A protein surface that mixes charged groups, exposed backbone and hydrophobic side chains poses a chemical problem: a binder has to cover the greasy parts without stranding the polar ones away from water. Here the surface belongs to an ovomucoid-like protein from Simiiformes, possibly a single domain of it, and the binder is a nanobody.

Target sequence: MAHFSLWIQASFIIMLALYFSSDTVTSRLLDNRMPPDCKAYGQPPFPCSREYDPLCASDGLPYGNECMFCLDVRKNKPSLTFQHWNEC

Starting nanobody: EVQLVESGGGVVQPGGSLRLSCAASGSTLSDYYLYWYRQAAGIERELIATISIRGYTRYVDSVKGRFTISRDNSENTMYLQMNSLRAEDTGLYYCAAILPDDVSREKYWGQGTLVTVSS

Co-folded model of the target and the binder:
Amino acid sequence: MAHFSLWIQASFIIMLALYFSSDTVTSRLLDNRMPPDCKAYGQPPFPCSREYDPLCASDGLPYGNECMFCLDVRKNKPSLTFQHWNEC
Amino acid sequence: EVQLVESGGGVVQPGGSLRLSCAASGSTLSDYYLYWYRQAAGIERELIATISIRGYTRYVDSVKGRFTISRDNSENTMYLQMNSLRAEDTGLYYCAAILPDDVSREKYWGQGTLVTVSS
Repeated sequence: MAHFSLWIQASFIIMLALYFSSDTVTSRLLDNRMPPDCKAYGQPPFPCSREYDPLCASDGLPYGNECMFCLDVRKNKPSLTFQHWNEC
Repeated sequence: EVQLVESGGGVVQPGGSLRLSCAASGSTLSDYYLYWYRQAAGIERELIATISIRGYTRYVDSVKGRFTISRDNSENTMYLQMNSLRAEDTGLYYCAAILPDDVSREKYWGQGTLVTVSS
């Protein structure tokens, strides 16, 4: 590696840090999963695991996973809707 | 069932700082979404800051850059660092918690701690 390549390596590391920060925000915004289809779970009650794969509901409050969201919407809160995947 | 107790409120001059604490018992905070709310006289309780289980933070615009929410799992405590305080920051400050692993999503509240910003 040539000596002035330290400038290139330093610039690349800085750009990677900025890129990874942007990718983190972009990756969150680019969660391309379809919104939940709660009808696919069948008739409530249905069992849910405790797997943490969160989503945010339209009231701004979290569910721990899709199954829990769908169970509560189908049983108790039919007007509540999905807002986005991942943490609120 | 988690139980929350706020502390650290007091009287401070404009531009001053305070650190609020929210100590928990009955459960570990690591499984909870955590919140700070405030309530000024004659106004509805306002959400001002959140911290998720994974540590993602959100703030309302009026406190962004001045307030910092954090948690310390070893002390089972959440904090609110409040800097550059203004008169409009006066009010009762409440912590709250939600367990997302519970379908009910019941919100557990502290009793509040008073912050007064006056000269």

All structures here are computed predictions, and each outcome is calculated from the modelled interface rather than measured. Residues are numbered sequentially along each chain, not by an antibody scheme. Each mutant is built on and compared with the baseline, the best design so far. The starting nanobody, which the calculation cannot place reliably on the target, is the first baseline.

Arg54 to Val, in the binder's CDR2 loop, is disfavored by the calculation. A long, positively charged side chain becomes short and hydrophobic, but neither version has a dependable pose, so no contact explains the result.

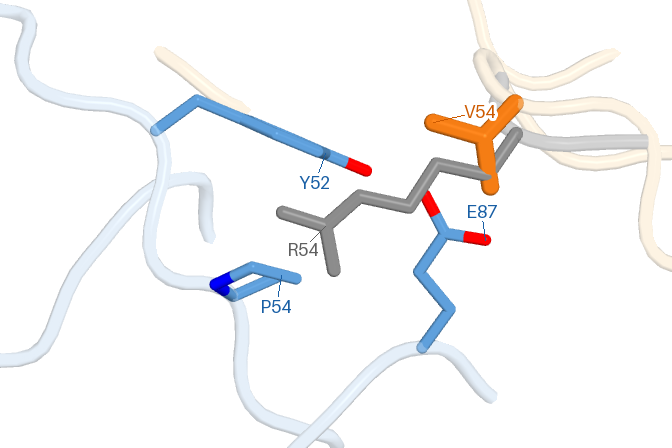
Binder Arg54 to Val beside target Tyr52, Pro54 and Glu87, with the old side chain gray, the new one orange and target residues blue. Dashes in these pictures mark polar contacts in a single prediction; the text counts only contacts that most of the models share.

Tyr33 to Met in CDR1, with Arg58 to Val in CDR2, is disfavored. The binder gives up an aromatic ring and a charge, and its placement stays uncertain. The effects of the two edits cannot be separated.

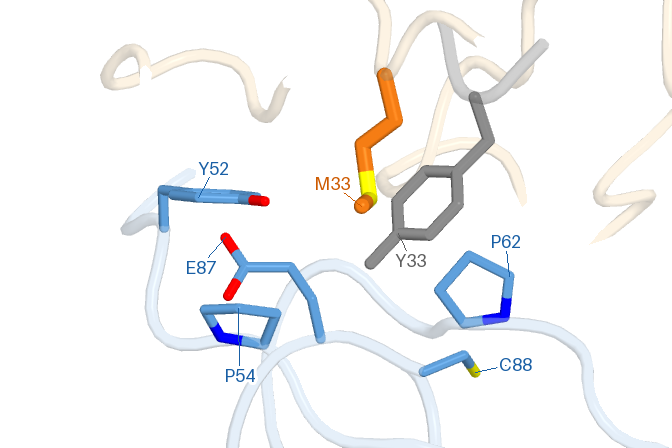
Binder Tyr33 to Met, with target Tyr52, Pro62, Glu87 and Cys88.

Pairing Arg54 to Ser with Val103 to Asp in CDR3 gives a disfavored mutant. Both edits shift the loops toward negative charge, though without a settled pose it is unclear whether charge is the cause.

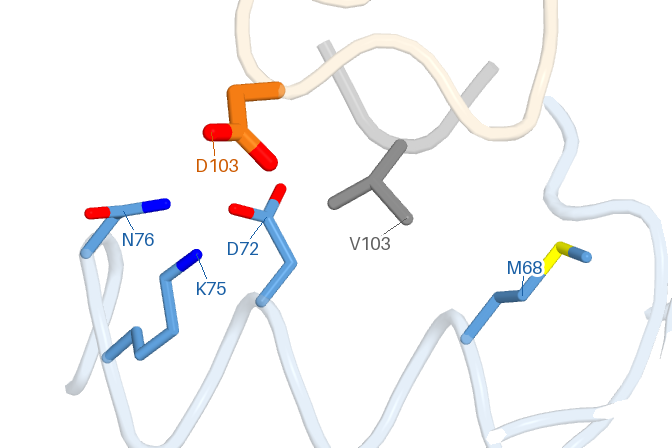
Binder Val103 to Asp, with target Met68, Asp72, Lys75 and Asn76.

Tyr33 to Phe, on its own, is disfavored. Only the hydroxyl is removed, which suggests that it is useful, but the complex is too uncertain to identify a partner for it.

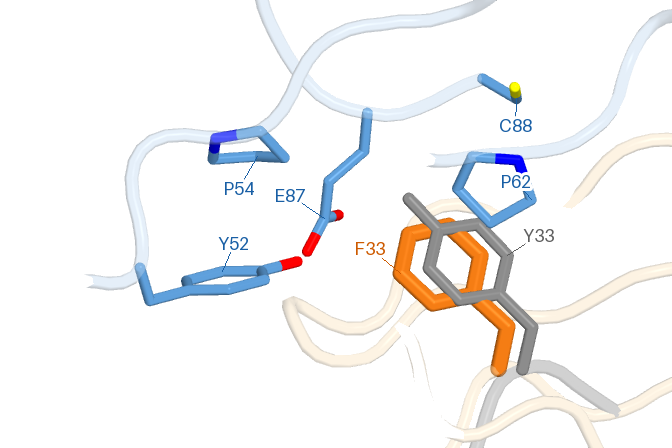
Binder Tyr33 to Phe, with target Tyr52, Pro62, Glu87 and Cys88.

Ile53 to Asn, in CDR2, is disfavored by the calculation. A polar amide replaces a branched hydrocarbon, and there are still no trustworthy contacts to interpret.

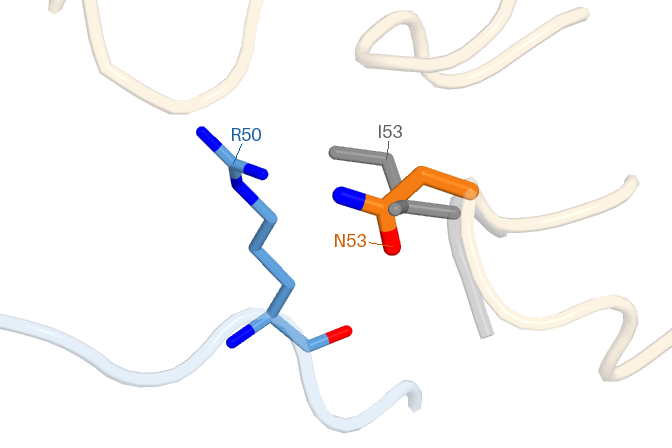
Binder Ile53 to Asn near target Arg50, with the old binder laid onto the new pose.

Arg58 to Phe together with Arg105 to Ile, in CDR3, is disfavored. Trading these charges for hydrophobic side chains leaves the nanobody without a well-defined position on the target.

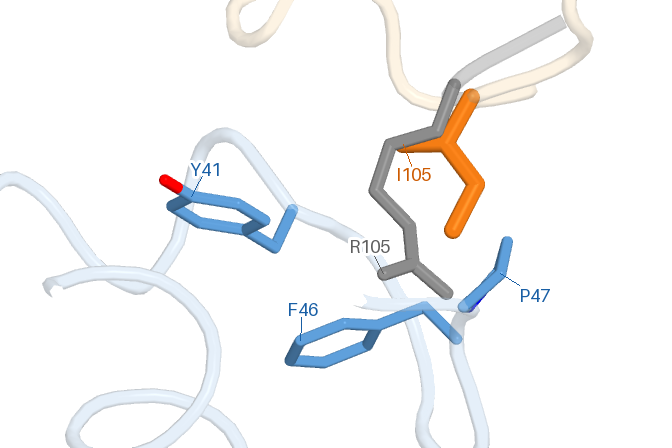
Binder Arg105 to Ile near target Tyr41, Phe46 and Pro47, with the old binder laid onto the new pose.

With Tyr35 to Leu in CDR1 and Lys107 to Ile in CDR3, the calculation is essentially indifferent. The pose remains unresolved, so this says little about what either position tolerates at an interface. The starting sequence is still the baseline.

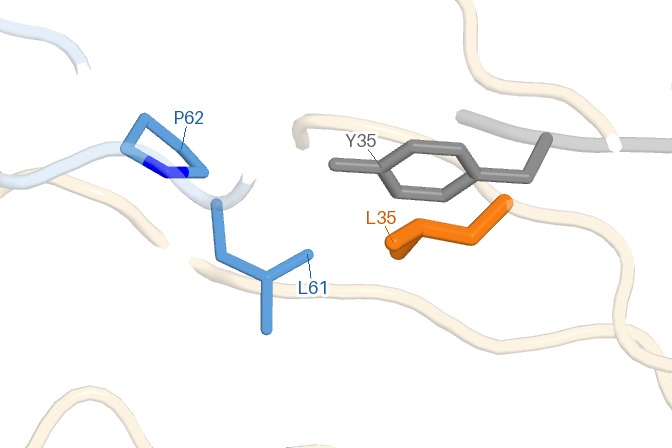
Binder Tyr35 to Leu, with target Leu61 and Pro62.

Ser52 to Asn plus Arg58 to Leu, both in CDR2, is disfavored. A small hydroxyl side chain becomes a larger amide and a charge disappears, with no reliable geometry to show which matters.

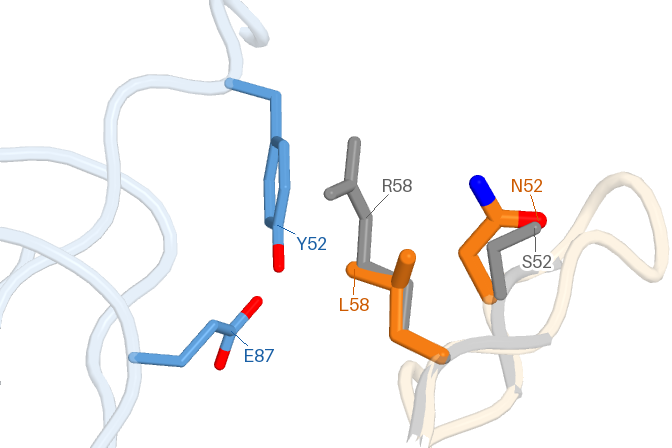
Binder Arg58 to Leu and Ser52 to Asn near target Tyr52 and Glu87, with the old binder laid onto the new pose.

Asp101 to Phe, in CDR3, is favored by the calculation and becomes the baseline. A credible pose now appears, with the new ring lying against target Arg50, Tyr52, Gly64 and Met68. The target's aromatic ring, methionine and arginine stem offer a largely nonpolar surface, where a carboxylate would be costly to strip of water. Since this edit comes alone, the likely lesson is that position 101 suits a hydrophobic side chain, despite the positive charge nearby.

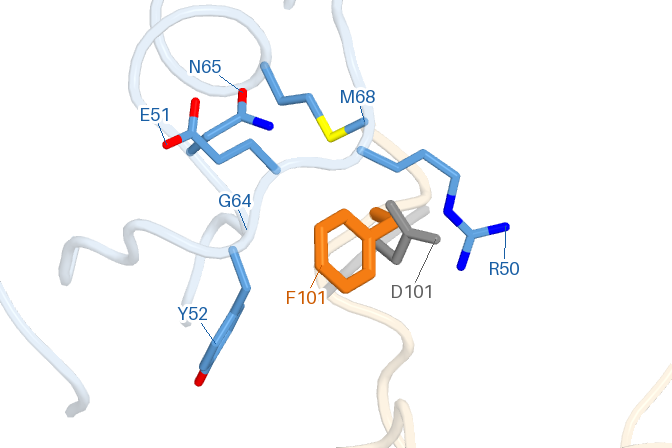
Binder Asp101 to Phe, with target Arg50, Tyr52, Gly64 and Met68.

Tyr33 to Phe, combined with Ser104 to Gln in CDR3, is strongly disfavored. In the baseline, binder Tyr33 rests against target Pro62 and Glu87 and hydrogen bonds to the backbone of target Cys88, while binder Ser104 only grazes target Lys77. The mutant can no longer be placed with confidence. Phenylalanine lacks the hydroxyl for that bond, a plausible cause given the earlier result for this edit alone, although the longer glutamine may contribute.

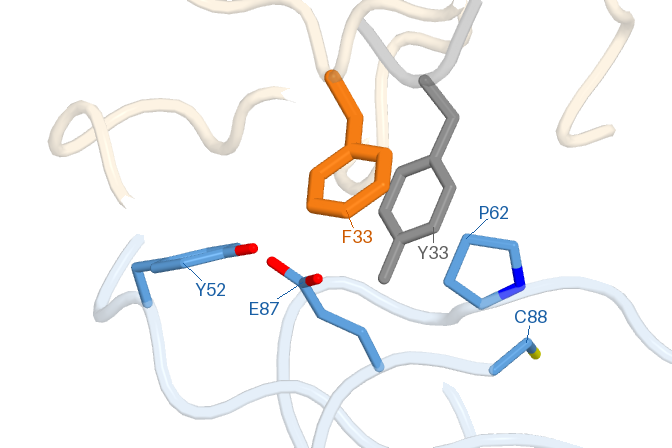
Binder Tyr33 to Phe, with target Tyr52, Pro62, Glu87 and Cys88.

The mutant carrying Arg54 to Lys and Ser104 to Asp is strongly disfavored, and it also loses the defined pose. Binder Arg54 normally lies against target Tyr52 and Glu87, with a hydrogen bond from its backbone to that glutamate. Lysine keeps the charge but lacks the flat guanidinium group, which may fit this surface better. However, this mutant and the previous one both alter Ser104, so a need for serine in that loop is also possible.

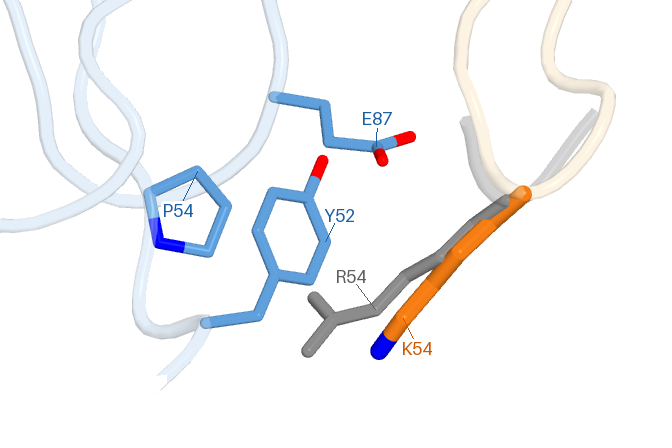
Binder Arg54 to Lys, with target Tyr52, Pro54 and Glu87.

Tyr56 to Ser in CDR2, with Lys107 to Phe, is favored, and both edits enter the baseline. Binder Tyr56 contacts target Thr24 and Arg28 and hydrogen bonds to the latter, whereas the serine merely brushes target Glu87. At position 107, a lysine with no consistent partner gives way to a ring that covers target Leu61. Elsewhere, binder Ile53 loses its backbone hydrogen bond to target Glu87, and binder Arg105 stops packing against target Leu61. The new hydrophobic contact may outweigh these losses, but removing the bulky tyrosine could help too.

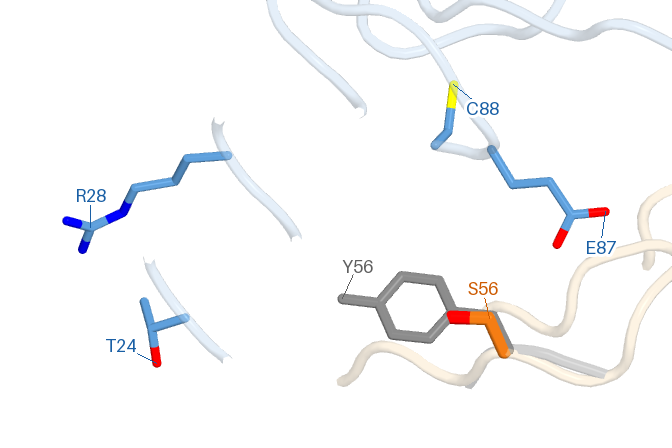
Binder Tyr56 to Ser, with target Thr24, Arg28, Glu87 and Cys88.

Arg54 to Leu with Ser56 to Tyr is disfavored by a wide margin. The leucine keeps the contacts with target Tyr52 and Glu87, including the backbone hydrogen bond. The restored tyrosine only skims target Thr24 and Glu87 and does not recover its bond to target Arg28. These contacts do not explain so large a drop, though losing a positive charge beside the glutamate may play a part.

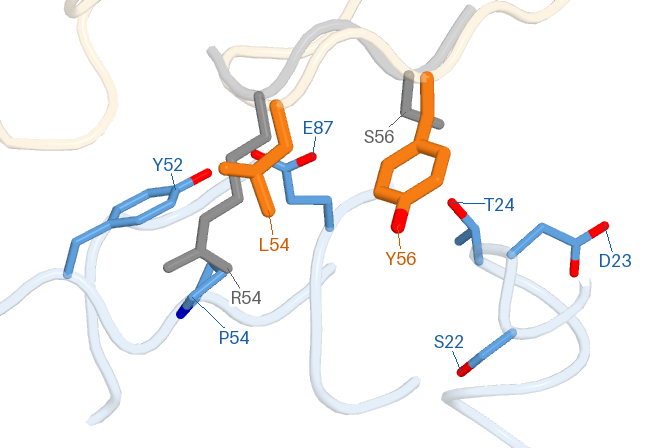
Binder Arg54 to Leu and Ser56 to Tyr, with target Thr24, Tyr52, Pro54 and Glu87.

Ile53 to Val and Phe101 to Leu are favored as a pair and are carried forward. Binder Val53 stays against target Tyr52 and regains the backbone hydrogen bond to target Glu87. Binder Leu101 meets the same residues as the phenylalanine and adds a hydrogen bond from its own backbone to target Arg50. Binder Pro100 also gains contact with target Tyr52, while binder Asp31 loses a salt bridge to target Arg50. Smaller hydrophobic side chains may let the loops settle closer, although neither edit can take sole credit.

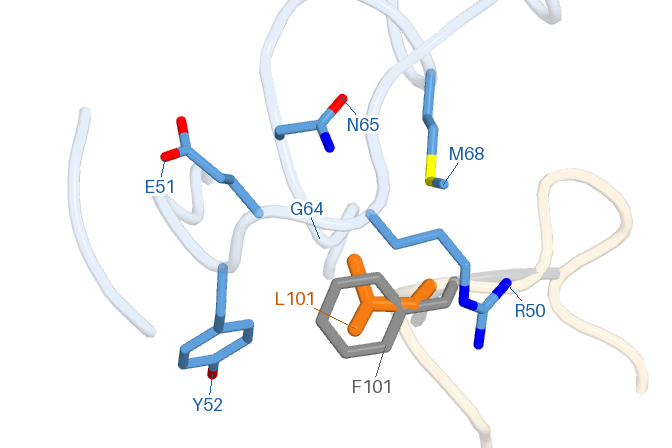
Binder Phe101 to Leu, with target Arg50, Tyr52, Gly64 and Met68.

Val53 to Ile with Val103 to Pro is disfavored by the calculation. Position 53 again loses its backbone bond to target Glu87. Binder Val103 spans Met68, Leu71 and Asp72 on the target helix, but proline no longer reaches Asp72, and binder Pro100 comes away from target Tyr52. Either the added bulk in CDR2 or proline's constraint on the CDR3 backbone could loosen the fit.

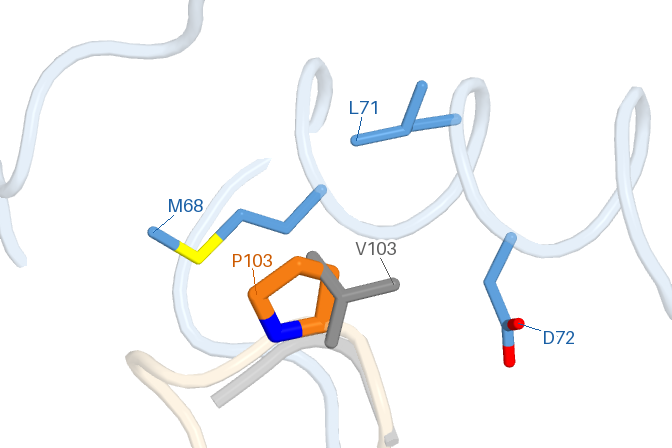
Binder Val103 to Pro, with target Met68, Leu71 and Asp72.

For Tyr35 to Ile with Arg54 to Met, the calculation strongly disfavors the mutant. Binder position 35 loses its light contact with target Leu61 and Pro62, while methionine preserves the packing and backbone bond of the arginine. The disturbance extends further: binder Tyr33 loses its contact with target Glu87 and its bond to target Cys88, and binder Pro100 leaves target Tyr52. Tyr35 may support neighboring binder residues, or the arginine may help hold the pose.

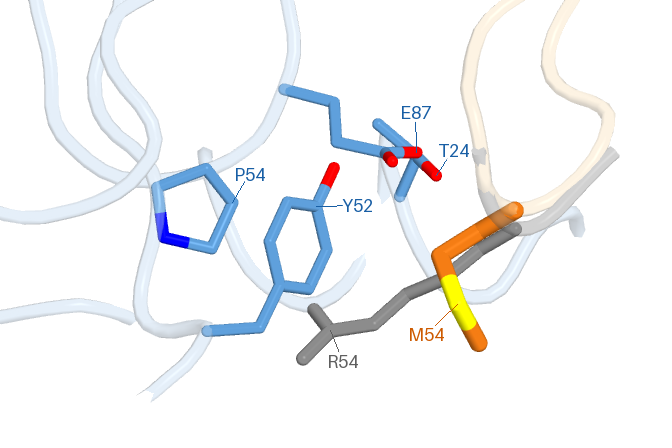
Binder Arg54 to Met, with target Thr24, Tyr52, Pro54 and Glu87.

Tyr33 to Ala with Phe107 to Leu is disfavored. Alanine keeps only a faint contact with target Pro62, giving up Glu87 and the bond to Cys88, and leucine scarcely reaches target Leu61. Binder Ile98 picks up target Pro62, but binder Val53 loses its backbone bond to target Glu87. Both smaller side chains appear to leave useful surface uncovered, in proportions this pair cannot reveal.

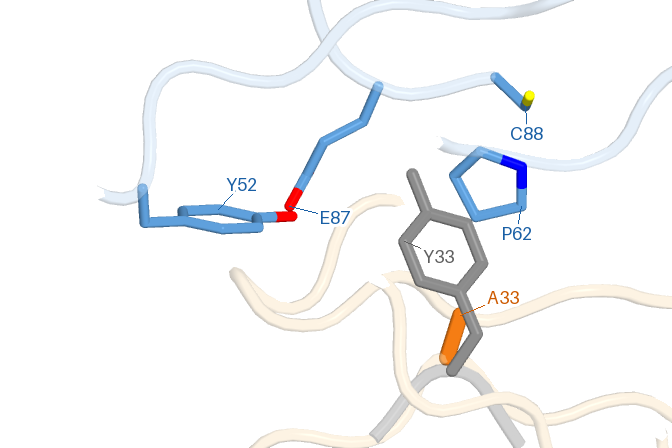
Binder Tyr33 to Ala, with target Tyr52, Pro62, Glu87 and Cys88.

The best design overall carries Ile53 to Val, Tyr56 to Ser, Asp101 to Leu and Lys107 to Phe. It is strongly favored over the start, and its predicted interface is moderately confident.

Final nanobody: EVQLVESGGGVVQPGGSLRLSCAASGSTLSDYYLYWYRQAAGIERELIATISVRGSTRYVDSVKGRFTISRDNSENTMYLQMNSLRAEDTGLYYCAAILPLDVSREFYWGQGTLVTVSS

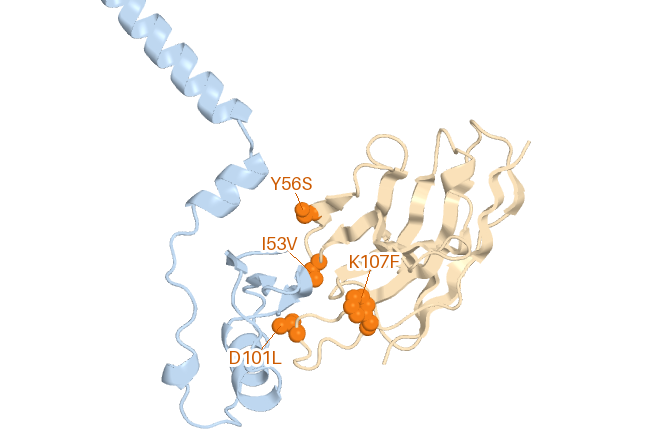
The whole final complex, with the target pale blue, the binder pale orange and side chains that differ from the start as orange spheres.

Against this target, the predictions favor a CDR3 that supplies hydrophobic contact. The clearest evidence is at binder position 101, where phenylalanine, or leucine alongside Val53, covers the patch around target Tyr52 and Met68. Binder Pro100 adjoins this patch and forms a backbone-to-backbone hydrogen bond with target Gly64. Binder Val103 meets the target helix, and binder Ile98 and Phe107 cover target Leu61. Binder Arg105 adds a salt bridge to target Asp59 and hydrogen bonds to target Tyr63 and the Leu61 backbone, though it sits near the like charge of target Lys77.

Around target Glu87 and Cys88, the predictions favor hydrogen-bonding partners. Binder Tyr33 and Arg58 bond to the cysteine's backbone, while binder Ser52 and the backbones of Val53 and Arg54 engage the glutamate. A small serine is accommodated at binder position 56.

The calculation argues against aspartate at binder position 101 and against removing the Tyr33 hydroxyl. Every mutant that replaces Arg54 is disfavored, even when its contacts survive. Replacing Arg58, Val103 or Ser104 also looks unwise, though those edits appear only in pairs and their individual effects on predicted binding remain uncertain.